A tyrosine stands out at this site, midway along a target strand that offers its backbone to a partner strand. The target is a DUF4926 domain-containing protein from Cyanophyceae, possibly just one domain of it, and the binder is a 93-residue minibinder. Every structure and every verdict on binding here is computed rather than measured.

Target: MISLLDMITLTADLSDQAVRQGQVGTVVELLSDGVFLVEFSDYKNRTYTLLPLQAHQLKVLHYDTGMAA

Starting binder: NPRYTVFAPITEEQAIEIGRRIMREFMKLLEKFGVTIADLDLQITLNFGPDGVIITLDFIPLGPVPEEIIRYIVERLAEILEELVEAAEAANN

Computed backbone of the complex, before any changes:
């Protein structure tokens, strides 16, 4: 189950090439049934990327190491 | 791939809100034309600088979508983006 503010990673590289498998993003909006708006930030370059992703493209990171690590 | 870019002297919060609004409008246009996100994708990039934000819309054809539908969607979203930027600038003044 994918919820607002979930941290996620991509299950595969996207054809748009702006975001790679393994990059961590955050679900910031539920756009439609099964489509989620995800934010990927590159703090070093002061860049935010917004992508609409389907559930099968996402793997939820529900382990607390994201905050502890 | 079609790309539309604007610079706006707006806040980061305003730019993020605009990006979310544009994405909602994109989803509505896809539904209007029976196009799935799997066939036409949109990436929105926000580059935050000291004087404002560069907002970039990258349209990515992934499946068979008629060129004229893509063109319409690009032009319509460019219009909406300009309107939202203008409104955000006005709110700051």
């Amino acid at each position: 189950m994918i919820s607002l503010l979930d941290m996620i990673t991509l299950t595969a590289d996207l054809s748009d090439q702006a975001v790679r498998q393994g990059q961590v993003g955050t679900v910031v909006e539920l756009l439609s049934d099964g489509v989620f708006l995800v934010e990927f930030s590159d703090y070093k370059n002061r860049t935010y990327t917004l992508l609409p992703l389907q559930a099968h493209q996402l793997k939820v990171l529900h382990y607390d190491t994201g905050m502890a690590a | 791939n079609p790309r539309y870019t604007v610079f706006a002297p707006i806040t980061e919060e305003q730019a993020i809100e605009i990006g979310r609004r544009i994405m909602r409008e994109f989803m509505k246009l896809l539904e209007k034309f029976g196009v799935t996100i799997a066939d036409l994708d949109l990436q929105i990039t926000l580059n935050f600088g000291p004087d404002g934000v560069i907002i970039t819309l990258d349209f990515i054809p992934l499946g068979p979508v008629p060129e004229e539908i893509i063109r319409y969607i690009v032009e319509r979203l460019a219009e909406i983006l300009e309107e939202l930027v203008e409104a955000a600038e006005a709110a700051n003044n």

The binder's second strand pairs with target Arg46, Tyr48 and Leu50, while its first helix lies across target Glu29, Leu31 and Leu37. Each candidate changes the binder and is compared with the parent sequence, the best design so far.

Does the candidate with Arg20Tyr, Leu46Phe and Phe48Leu lose predicted affinity? Result: No, it is about preserved. On the helix, Tyr20 gives up a salt bridge to target Glu29 for a hydrogen bond to target Glu39 and wider packing. On the strand, Phe46 adds contact with target Leu50, and Leu48 keeps the old contacts. Gains and losses may cancel, and the parent stays.

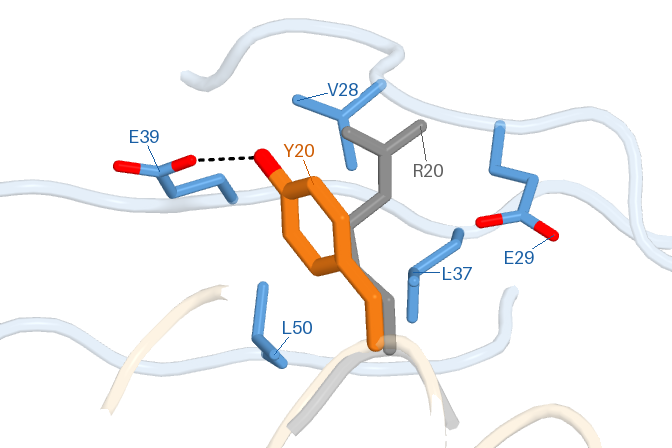
Arg20Tyr with target Val28, Glu29, Leu37, Glu39 and Leu50; the old side chain is gray, the new one orange and the target's residues blue. Throughout, dashed lines are the polar contacts of just the one model drawn; the discussion ignores those that don't recur across predictions.

Up, down or flat: predicted binding after Met23Glu, Asn47Gln and Phe48Met? Result: Far down. No reliable complex emerges. Helix residue Met23 rests on target Leu31, Leu37 and Pro52, so burying a charge there is a plausible cause, though the two strand changes may contribute.

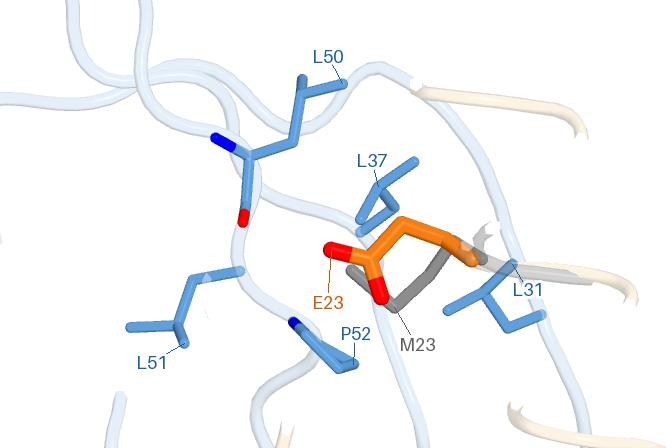
Met23Glu with target Leu31, Leu37 and Pro52.

After Asn47Gln alone, is the binder expected to bind more or less avidly? Result: Apparently neither. The longer amide loses the hydrogen bond to target Thr47 and only grazes that strand. The bond seems dispensable, and this change alone does not explain the previous collapse.

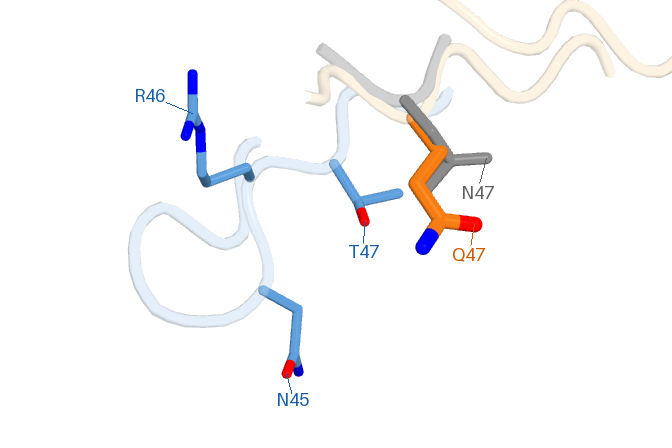
Asn47Gln with target Asn45, Arg46 and Thr47.

Would Leu46Phe by itself help or hurt the modelled interaction? Result: Neither, really. The ring keeps the backbone bond and packing with target Tyr48 and reaches target Leu50, while binder Asn47 loses its hydrogen bond. There seems to be room for the ring, but no net reward.

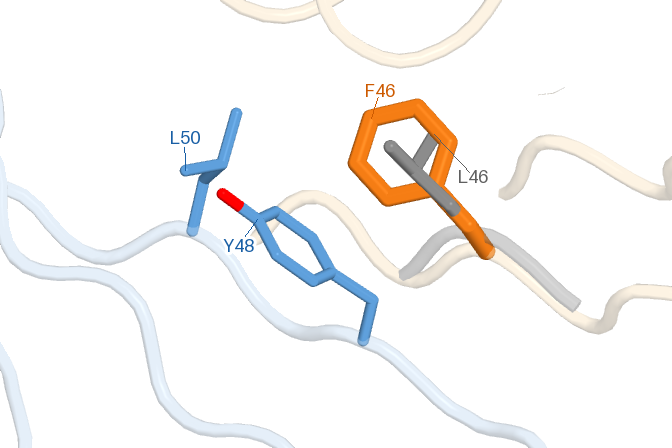
Leu46Phe with target Tyr48 and Leu50.

True or false: the Gly19Leu candidate is predicted to bind less tightly than the parent. Result: True, far less tightly. Gly19 sits in the helix, just brushing target Leu50, and with leucine the binder finds no convincing placement. Probably the absence of a side chain lets the helix lie close.

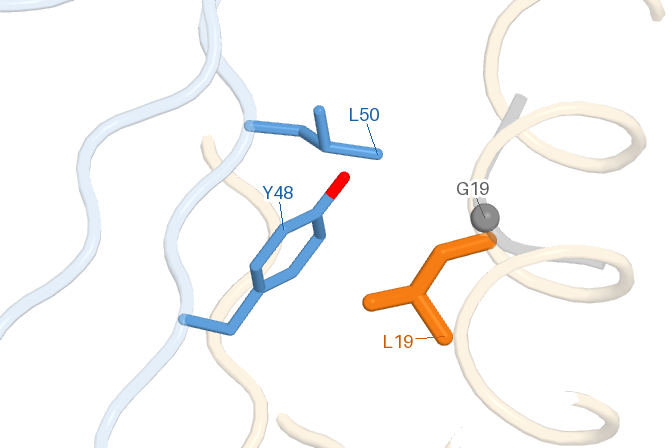
Gly19Leu with target Tyr48 and Leu50.

Where should Thr45Leu rank against the parent in predicted binding? Result: Level with it. Threonine hardly meets the target strand, whereas leucine packs against target Thr49. Binder Gln43 meanwhile loses its packing on target Thr49 and Leu51, perhaps offsetting the gain.

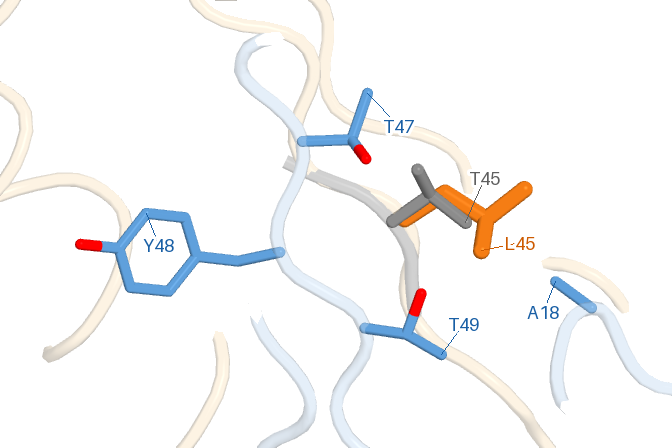
Thr45Leu with target Ala18, Thr47, Tyr48 and Thr49.

Does the candidate with Arg24Glu, Met27Ala and Leu42Ala lose predicted affinity? Result: Yes. On the helix, a salt bridge to target Glu29 becomes a meeting of like charges, and Ala27 is too short to cover target Leu31 and Val35. Either could cost binding. Strand position 42 is marginal to the interface before and after.

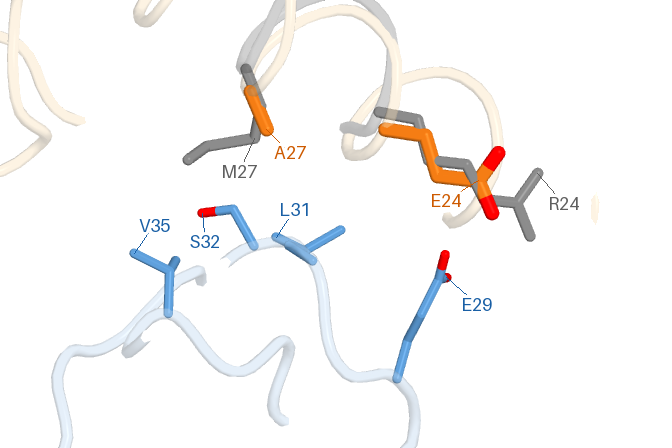
Arg24Glu and Met27Ala with target Glu29, Leu31 and Val35.

With Met27Tyr, Leu46Trp and Phe48Trp, is predicted binding up, down or flat? Result: Sharply down. No trustworthy binding arrangement remains. Larger aromatics replace side chains that already fit against target Leu31, Val35, Arg46 and Tyr48. Crowding is a reasonable guess, but we cannot say where.

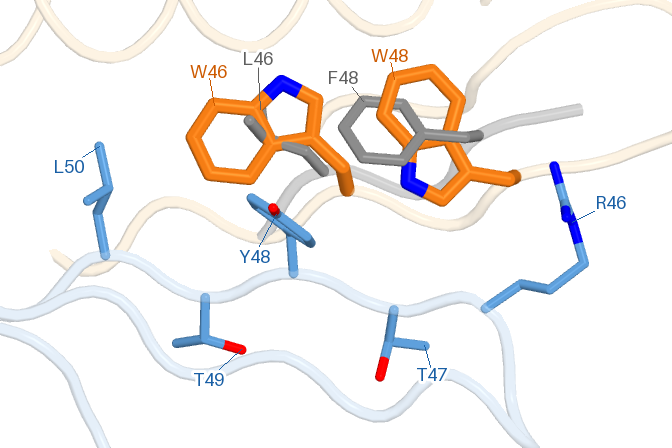
Leu46Trp and Phe48Trp with target Arg46, Tyr48 and Leu50.

After Arg24Glu, Leu46Asn and Asn47Thr, is modelled binding more or less avid? Result: Less avid, it seems. Glu24 again faces the negative charge of target Glu29. Polar Asn46 keeps its backbone bond but stops packing on target Tyr48, and Thr47 swaps a hydrogen bond for packing on the target's own Thr47. Retaining strand pairing is apparently not enough.

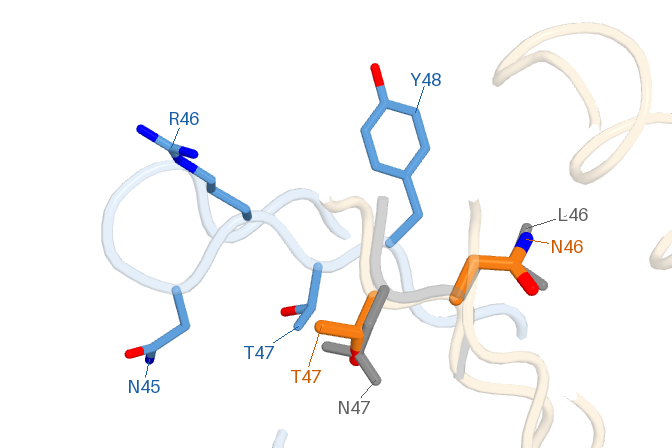
Leu46Asn and Asn47Thr with target Arg46, Thr47 and Tyr48.

Would Ala38Tyr, Thr45Leu and Phe48Glu help or hurt predicted binding? Result: Hurt. Loop residue Tyr38 gains a hydrogen bond to target Gln54, and Glu48 forms a salt bridge with target Arg46 and a hydrogen bond to target Tyr48. Yet both position 48 and binder Ile16 stop packing on that tyrosine. Thr45Leu is neutral alone, so the new polar bonds may simply be poor payment for lost hydrophobic cover.

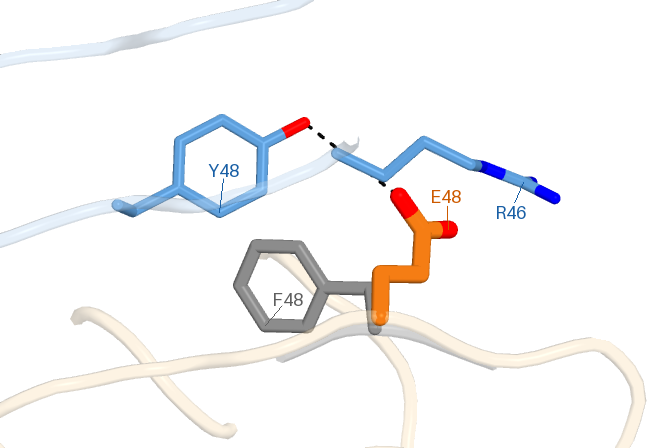
Phe48Glu with target Arg46 and Tyr48.

True or false: Met23Leu, Ile44Val and Leu46Tyr together weaken predicted binding. Result: True. Branched Leu23 touches target Leu50 but no longer target Leu31, and binder Arg20, Arg24 and Gln43 each lose some packing. Val44 keeps its backbone bond, and Tyr46 makes the same contacts as the tolerated phenylalanine. A less snug helix is one possible explanation.

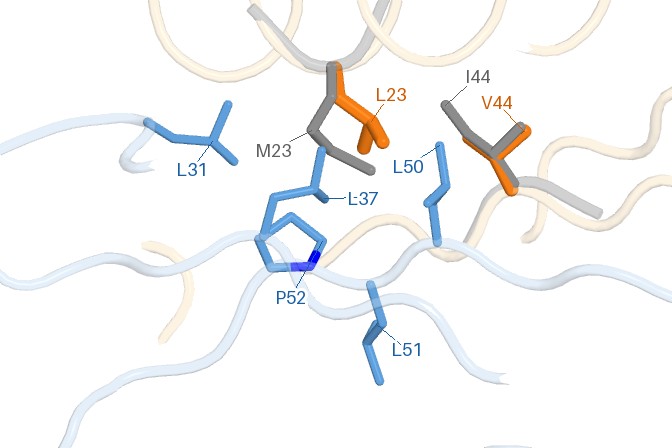
Met23Leu and Ile44Val with target Leu31, Leu37, Leu50 and Pro52.

How should Leu62Lys rank against the parent in predicted binding? Result: Above it. This loop leucine only skims target Ser15, while lysine hydrogen-bonds to target Gln17. A long, flexible donor seems better suited to this polar target loop. Binder Ile37 and Ile44 also gain packing, and the candidate becomes the parent sequence.

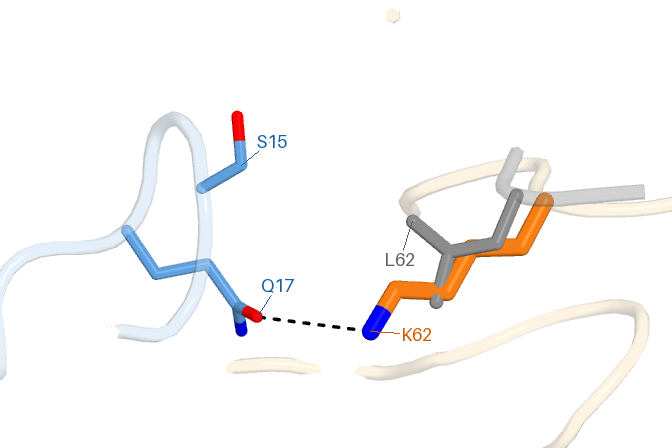
Leu62Lys with target Ser15 and Gln17.

Does the Ile37Val candidate lose predicted affinity? Result: No, it holds about steady. The smaller loop side chain still packs against target Val35, Pro52 and Gln54, so isoleucine's extra carbon appears unnecessary. The parent is unchanged.

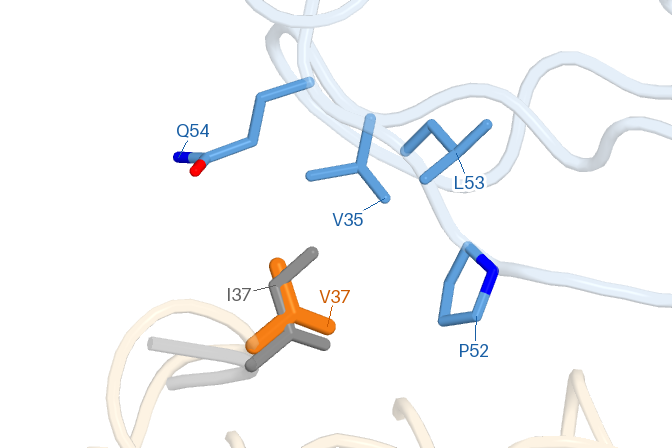
Ile37Val with target Val35, Pro52 and Gln54.

Up, down or flat: predicted binding after Asn1Ser, Ile37Val and Asp41Thr? Result: Up. Ser1 makes no lasting target contact, Val37 keeps the same partners, and strand residue Thr41, like the aspartate, only brushes target Gln17 and Pro52. These contacts do not explain the gain. It may be indirect, since binder Met23 now reaches target Leu50 and binder Gln43 hydrogen-bonds to target Gln17. All three changes enter the parent sequence.

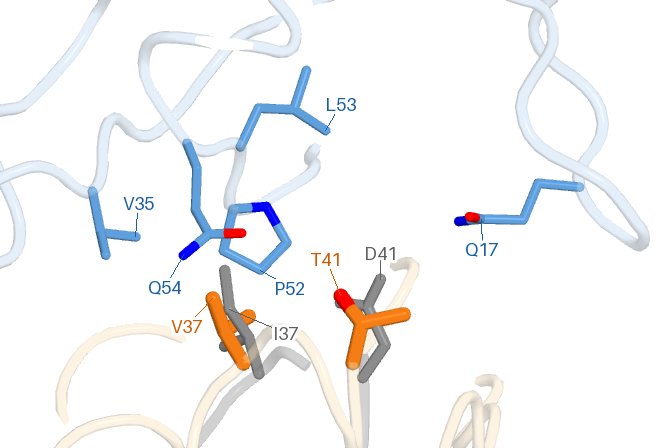
Ile37Val and Asp41Thr with target Gln17, Val35, Pro52 and Gln54.

After Arg20Ala, Met23Pro and Gln43Arg, should we expect more or less avid binding? Result: Much less avid, it seems. Ala20 loses the salt bridge to target Glu29 and the hydrogen bond to the backbone of target Val28. Pro23 loses target Leu50, Leu51 and Pro52, and may distort the helix. Arg43 keeps its packing but drops a hydrogen bond to the backbone of target Ala18. The blame cannot be divided.

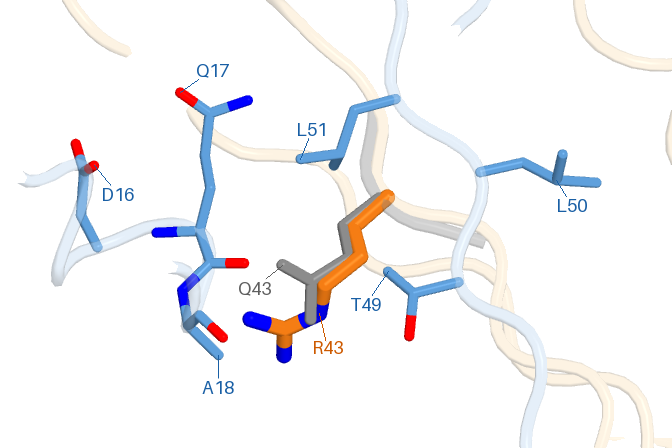
Gln43Arg with target Gln17, Ala18, Thr49 and Leu51.

Would Glu12Tyr, Leu42Trp and Phe48Tyr help or hurt the modelled interaction? Result: Hurt. Helix residue Tyr12 abandons the salt bridge with target Arg46 to contact target Tyr48, which the binder's new Tyr48 no longer packs against. Trp42 gains target Pro52, but binder Lys62 loses its bond to target Gln17. The added rings seem to displace more than they contribute.

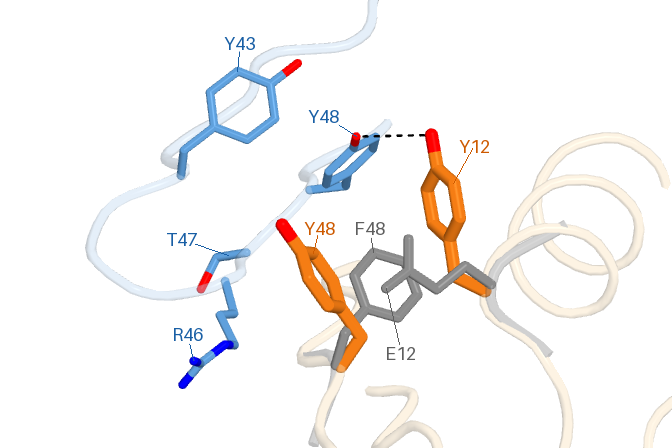
Phe48Tyr and Glu12Tyr with target Arg46, Thr47 and Tyr48.

True or false: the candidate with Arg24Leu, Leu42Asp and Thr45Ile is predicted to bind less tightly than the parent. Result: True. Leu24 packs on target Glu29 and Leu31 but cannot form the salt bridge, a possible reason for the decline. Asp42 and Ile45 remain peripheral, while binder Met23 loses some packing and binder Gln43 its hydrogen bond to target Gln17.

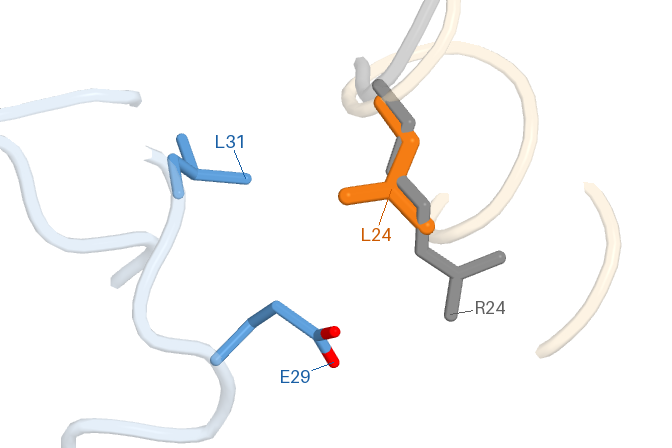
Arg24Leu with target Glu29 and Leu31.

The best design overall carries Asn1Ser, Ile37Val, Asp41Thr and Leu62Lys. It is predicted to bind far better than the starting binder, with a confidently modelled interface.

Final binder: SPRYTVFAPITEEQAIEIGRRIMREFMKLLEKFGVTVADLTLQITLNFGPDGVIITLDFIPKGPVPEEIIRYIVERLAEILEELVEAAEAANN

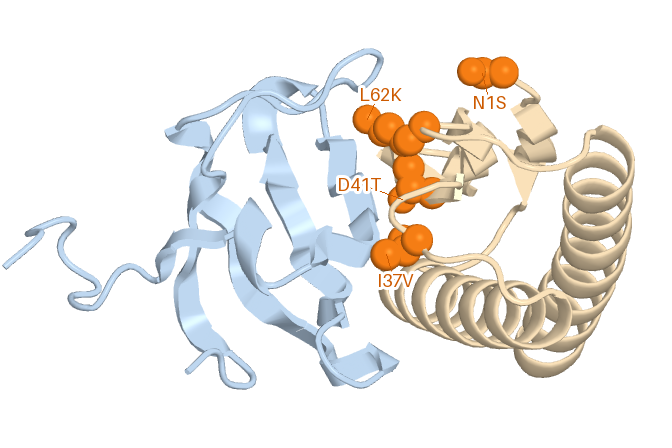
The whole final complex, with the target pale blue, the binder pale orange and the side chains that differ from the start as orange spheres.

So what does this target want? The predictions favor a strand whose positions 44, 46 and 48 pair with target Leu50, Tyr48 and Arg46, with leucine or phenylalanine at 46 and 48 covering the tyrosine. On the helix, they favor glycine at 19 and methionines at 23 and 27 over the hydrophobic patch around target Leu31. Complementary charges flank these: Glu12 for target Arg46, and Arg20 and Arg24 for target Glu29, although Arg20 can give way to tyrosine in one combination. Valine or isoleucine suits position 37, and Gln43 and Lys62 supply hydrogen bonds to the target loop around Gln17.

The clearest thing the predictions say to avoid is a bulky side chain at 19. On the weaker evidence of combined changes, they also disfavor charge or proline at 23, losing the positive charge at 24, and tryptophan or polar side chains at 46 and 48.